# A minibinder at a strand edge of glutamate synthase

The starting design, a 63-residue minibinder, laid its first strand alongside a strand of the target and rested a helix on the neighbouring surface. The target was an arachnid ferredoxin-dependent glutamate synthase, possibly just one domain of it. Nothing was measured in the lab: all structures and effects on binding were computed.

Target sequence: METFGFPSKQGLYDPNFEKEACGVGFVVNLSGLTSHKLIRDAETISRRLEHRGACAFENKIGDGAGIMTSIPHEFYRFCLKKEQNVHLPPKGEYATGIVFLNLYEEEDVKSHFQKIAEEHQLKVLCWRSIEVDNSSLGSLSISTEPLMQQVFITGSDLSVELFRQKIYLLRKYSTHCLQEVFSRFYICSLSTEIIVYKGQLTSSQLWSYFKDLQNPDYGSYLAIVHARFSTNTFPTWERAHPLRYLAHNGEINTLHGNVNLMRAREGVMRSSIYKDDLKKLFPVVEQNMSDSGSLDNVLEFLVMAGQRSLPEV

Starting design: GIIFIKLLLTDDDDDQMDLFIDLDKGIAEISSSLDQEYKDMAVKFAEDLIREHGKEPEIIDLS

Predicted structure:
């Protein structure tokens, strides 16, 4: 768990948890057009990562995979209306994310989370169950499979900036408070811009496991896929991948904002925002200097490519 | 580590670039139907990244 001011040694990462080989894939539509085709391309890349990475270790099992996308607003709007007759506010006026819970604690955890949100002038609009298909999972993954719930949060009368700040605080504070009280509480992401689906899965299993990712109405302009290939003997669903660091509001918001800003005001904010956000988000990556440098370089490349794709007037 | 990047200008298969980088082996593979400027940028990026990783880059153009 990351807490205010300092990352903790929560179960997200244990530095003594053997060395791992990782694959990361980035799929970006430089025009900003959202589509389900981009999700299909992310699946293709994810499977290629699995193939090339899995050949490196003989005793490796699929011990973690995940995907981060831009929020598929129209897909969730349709889902909430159809499933619960709930009206989702316009894009950017809500935050959402997936939370791992214990089934037997669900009602109590949600009640406490709602109280913490209200203390931060936020309202829990609703919870949505994440539909999964665990038929392909091995016995270890199934035995520790969490209950997965998606929360939607609004903040009427808050500016966009203040809303994002309160969402960040809610994520950090609720994690701190609830992990000390309940047996399971983990926020995969909670953001106005992006969402993370992850688990103790192979890259191939990711795509059959999360039914949302199969729906043609699920569209995005950005996908980042990650896969772990390790000799771990004790993987967990929470440790599946550090996409949470990439999903931190500052980092993904900066990439999305820079593409849009390049269309309007070429590059004004890009380098200082990237540097500050990256430093705050990757204490684990700084322990592995090659990974931190690689990510920074990839993000810079994506920004430069986006600049060249924008037509001048 | 292994890095895959796919860039799309449109949803058309003819307007895309795939870049694969194996940092440990110092190999990059590129397949691109985008303007040459994008391919040149990607090759330079891959070369720089591989050199920063302590390897001499080998670029394989599959276009």

Binder residues I2, F4, K6 and L8 formed backbone hydrogen bonds along target residues C22 to L30. Between them, I3, I5 and L7 faced a hydrophobic patch including target F26 and F301, which the binder's helix also helped cover. Around the rim, binder D13, E29 and E37 formed salt bridges with target K37, R52 and R308, respectively.

## The pairing strand and the helix

The first variant combined F4D and K6L. F4 had lain against target I45, R48 and L49, and K6 against target V27, D41 and I45. Predicted affinity fell. The strand slipped in register: D4 formed a salt bridge with target R52, while L6 took over the site F4 had left. That partly hydrophobic site may have suited leucine better than aspartate.

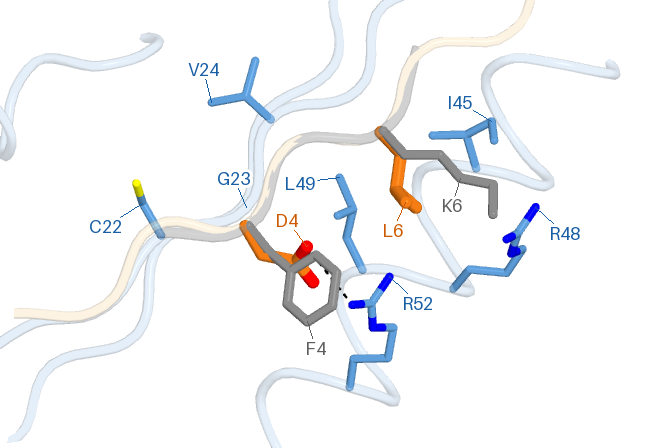
F4D and K6L near target I45, R48, L49 and R52, with the old binder laid onto the new pose, old side chains gray, new ones orange and target residues blue. Throughout, dashed lines are the polar contacts of just the one model drawn; the text counts only contacts that most of the models share.

Next came D18T and Y38E. D18 had only grazed target R48, whereas Y38 had leaned on target A305 and R308 and hydrogen-bonded to the backbone of S309. The variant ranked lower. T18 made no lasting contact and E38 hardly reached the target, so losing the aromatic ring was a plausible cost.

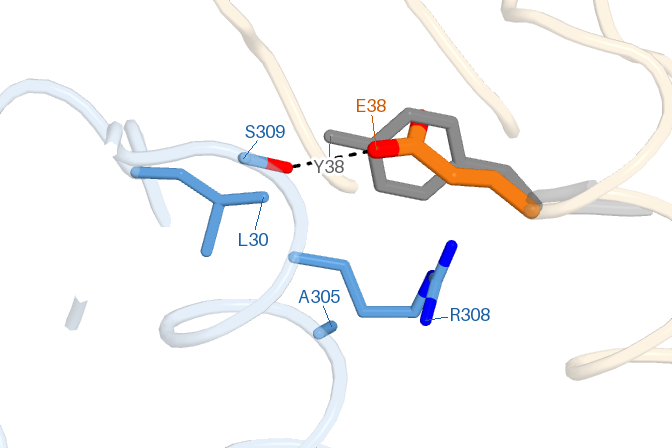
Y38E beside target A305, R308 and S309.

F4H and Y38G replaced both the ring facing target I45, R48 and L49 and the ring facing target A305 and R308. By the model, this variant was far less likely to bind. It could not be placed reliably, although weakening the packing of strand and helix together might have been responsible.

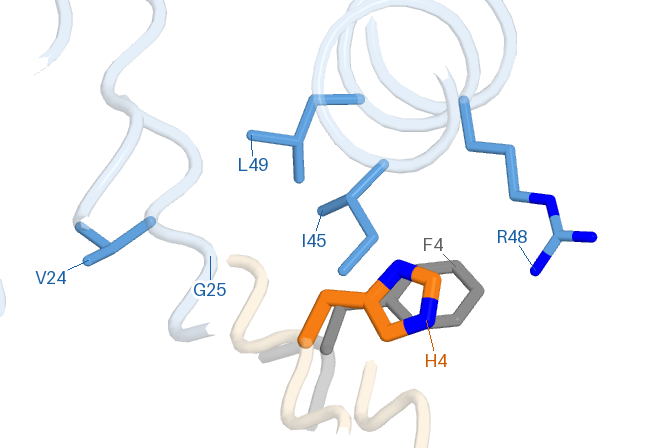
F4H near target I45, R48 and L49.

F4N, K6L and L9K changed the two strand residues flanking target I45, plus a loop leucine that had touched target L30. Predicted affinity rose, and this became the working design. N4 hydrogen-bonded to target R48, L6 kept the lysine's neighbours, and K9 merely brushed the target. Unlike in the first variant, which also carried L6, the register held. A neutral amide may have suited this mixed polar and hydrophobic site, though its effect was not isolated.

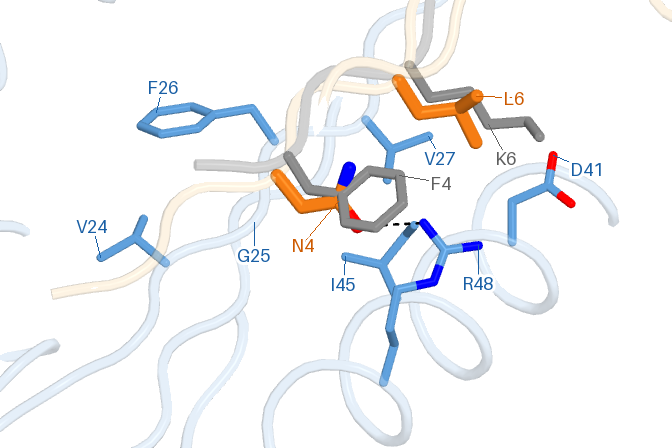
F4N and K6L among target V27, D41, I45 and R48.

## The strand and its adjoining loop

N4F and D13W replaced the binder's hydrogen-bond partner for target R48 and its salt-bridge partner for target K37. The pair was expected to reduce affinity. The restored phenylalanine only skimmed target V24 and F26, W13 found no stable partner, and binder I2 lost its backbone bond to target C22. Looser pairing and the missing salt bridge could both have contributed.

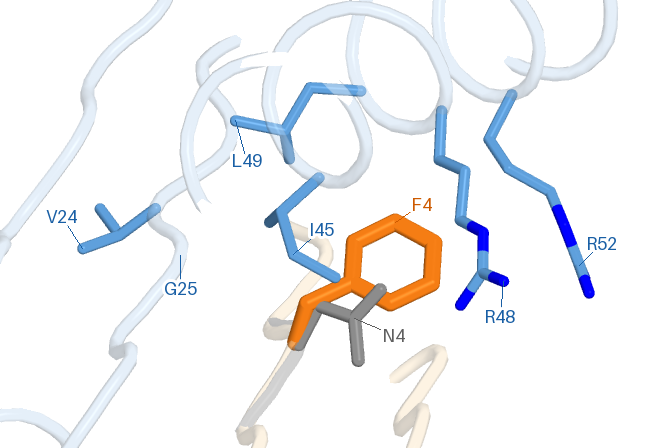
N4F near target V24, I45, R48 and L49.

In the next variant, N4V removed the same amide beside target R48, and F20R replaced a ring resting on target R52. It ranked lower than the working design. The binder shifted, with I3 replacing I2 in the backbone pairing with target V24. Valine could not supply the amide's hydrogen bond, and R20 may have been unwelcome near the target's arginines.

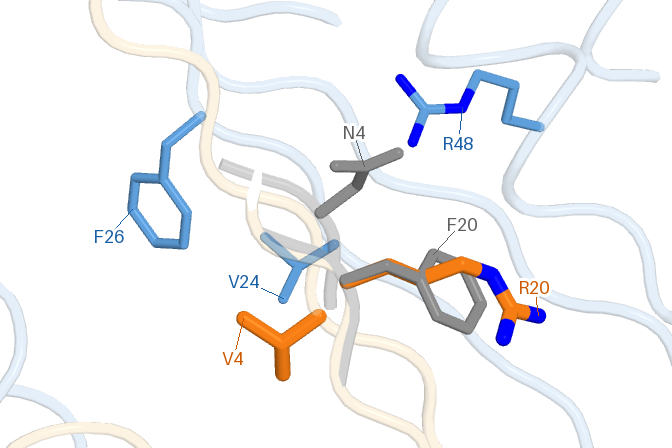
N4V and F20R with target V24, F26 and R48, the old binder laid onto the new pose.

L8K was tried with D35P. L8 had paired with the backbone of target V28 and L30 and touched target L38, while D35 had no regular contact. The model judged binding more likely, and both mutations were carried forward. K8 preserved the pairing and formed a salt bridge with target D41, which perhaps outweighed its closeness to target K37. Binder D11 also regained a hydrogen bond to target S35. P35 stayed off the interface, so contacts could not explain any part it played.

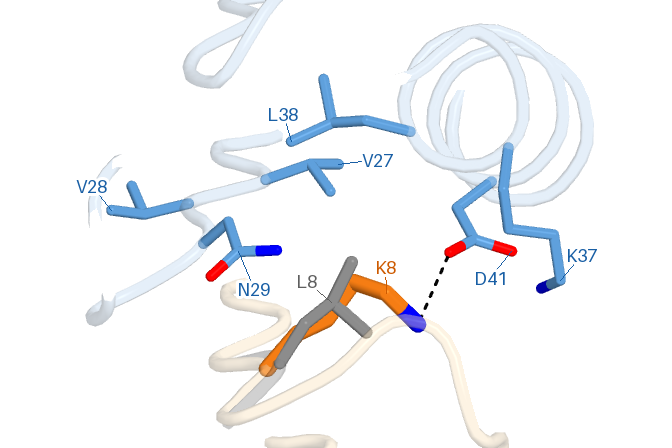
L8K among target V28, K37, L38 and D41.

T10H and D13W altered the loop, where T10 had lightly touched target N29 and D13 had bridged to target K37, close to target D41. Predicted affinity fell sharply. H10 remained marginal, and W13 again had no steady partner. Losing the acid may have hurt more now that binder K8 also sat near target K37, though an effect of H10 could not be excluded.

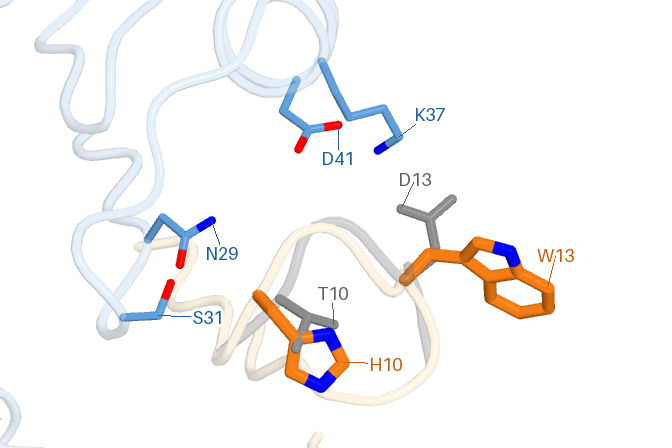
T10H and D13W with target N29, S31, K37 and D41.

## Both faces of the strand and the rim

I3L and M17L exchanged hydrophobic residues that had made only glancing contact in the working design, I3 with target V24, S294 and V298, and M17 with target F301. The variant ranked higher and became the working design. L3 settled against target V24 and F26, while L17 had no lasting contact. A better fit at position 3 was the likelier explanation.

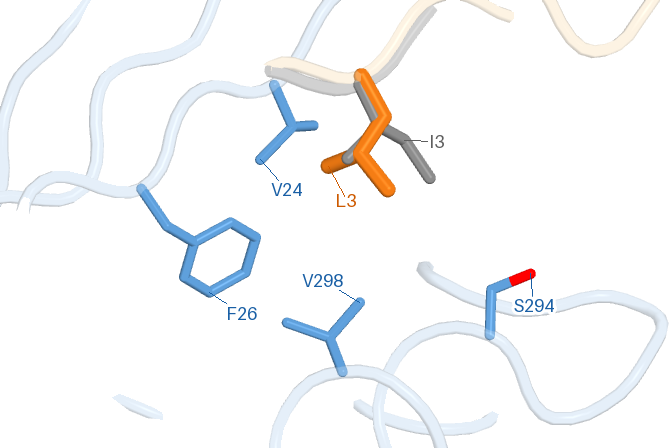
I3L beside target V24, F26, S294 and V298.

N4R, L6Y and D13G came together. N4 had bonded to target R48, L6 had lain against target V27, D41 and I45, and D13 had paired with target K37. The combination was expected to reduce affinity greatly. Y6 kept the leucine's contacts, but R4 put a positive charge beside target R48 and G13 gave up the salt bridge, suggesting an electrostatic penalty.

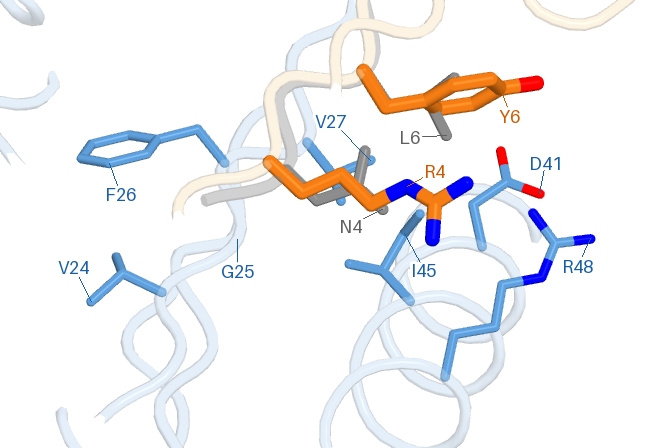
N4R and L6Y among target V27, D41, I45 and R48.

D11S and D24G removed two loop acids. D11 had hydrogen-bonded to target S35 and touched target K37, while D24 had just reached target F57. Binding became far less likely, by the model. No trustworthy placement emerged, so contacts could not show which mutation mattered.

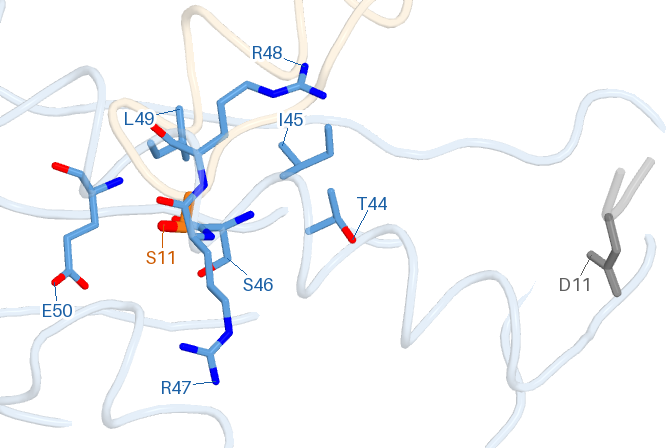
D11S, with the variant laid onto the earlier design's pose and target residues T44 to E50 drawn.

Another variant carried N4E, K8P and P57A. N4 had engaged target R48, K8 had bonded to target V28, L30 and D41, and P57 had no steady contact. It ranked far lower, even though E4 formed a salt bridge with target R48. P8 lost both the bridge to target D41 and the backbone bond to target V28. Proline has no backbone NH to donate, which made it the leading suspect.

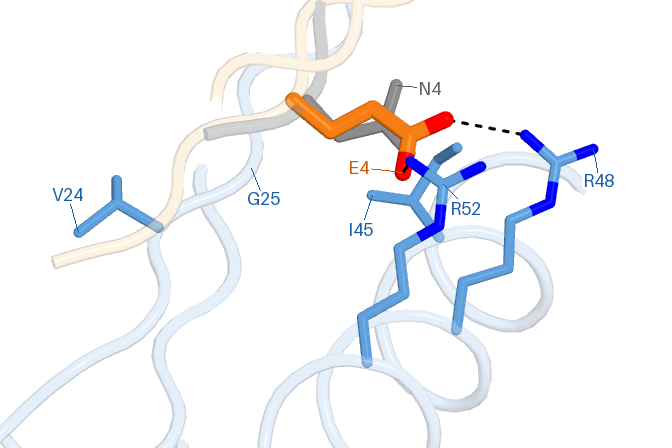
N4E near target I45, R48 and R52.

I2L and K8L changed opposite ends of the strand. The I2 side chain had nestled among target G23, L49, R52 and F57, and K8 had bridged to target D41. Predicted affinity dropped. Backbone pairing survived, but L2 lost touch with target G23 and L49, and L8 could form no salt bridge. Side-chain shape and charge apparently mattered even with the pairing intact.

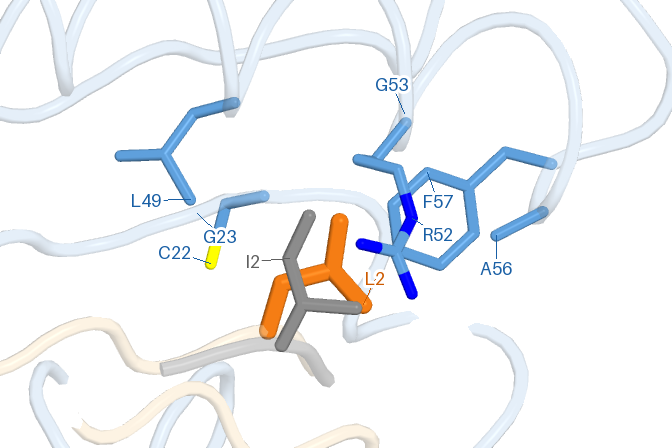
I2L among target G23, L49, R52 and F57.

N4V and I5V altered neighbours on opposite faces of the strand, one contacting target I45 and R48, the other target F26, V298 and F301. This variant was less likely to bind, by the model. V4 stayed paired but lacked the hydrogen bond to target R48, and the shorter V5 reached only target F301. Either loss could have accounted for the decline.

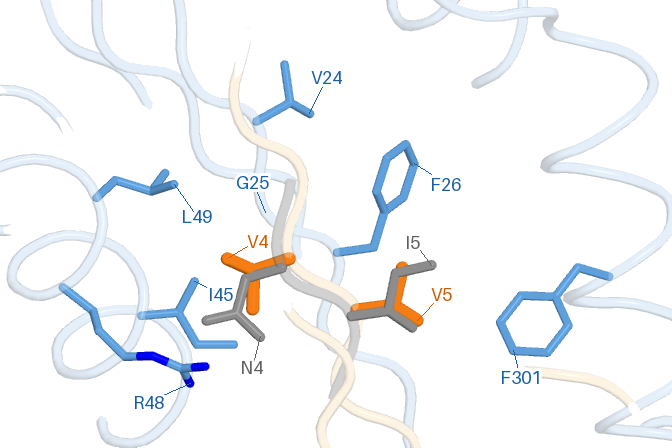
N4V and I5V with target F26, I45, R48 and F301.

## The second strand and the helix

D22L and Y38F replaced an acid at the fringe of target A56 and the tyrosine lying on target A305 and R308. Predicted affinity fell steeply, and the model found no dependable pose. Neither the missing hydroxyl nor the new leucine could be singled out as the cause.

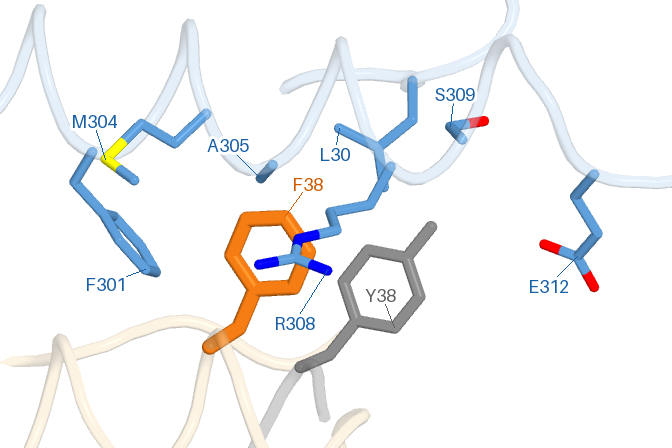
Y38F near target A305, R308 and S309, with the variant laid onto the earlier design's pose.

## The whole interface

The best design overall was the one completed by I3L and M17L, which also carried F4N, K6L, L9K, L8K and D35P. It ranked far higher than the start, and its interface was predicted with confidence.

Final design: GILNILLKKTDDDDDQLDLFIDLDKGIAEISSSLPQEYKDMAVKFAEDLIREHGKEPEIIDLS

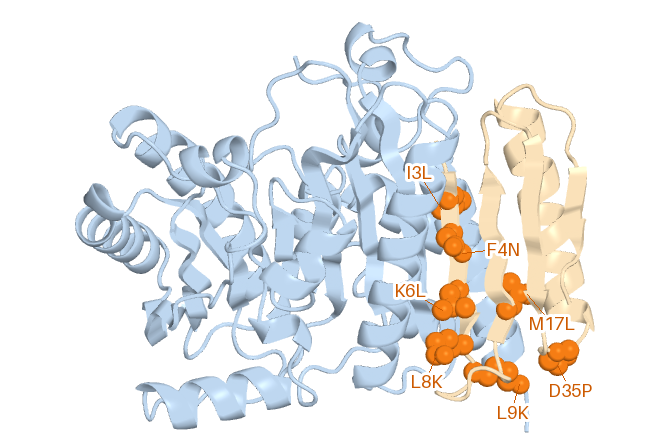
The final complex, with the target pale blue, the binder pale orange and side chains that differ from the start as orange spheres.

For this target, the predictions favored a binder strand paired in register through positions 2, 4, 6 and 8. The preferred side chains were isoleucine at 2, a neutral amide at 4 facing target R48, leucine at 6, and lysine at 8 facing target D41. On the other face, hydrophobic L3, I5 and L7 joined helix residues Y38, M41 and F45 in covering the surface around target F26, F301 and A305. At the rim, binder acids D13, D18, E29 and E37 matched target K37, R48, R52 and R308.

The predictions disfavored variants with proline in the pairing strand, a charge at position 4, a shorter side chain at 5, or a replacement for binder D11, D13 or Y38. Because every variant carried several mutations, these preferences remained inferences about individual positions.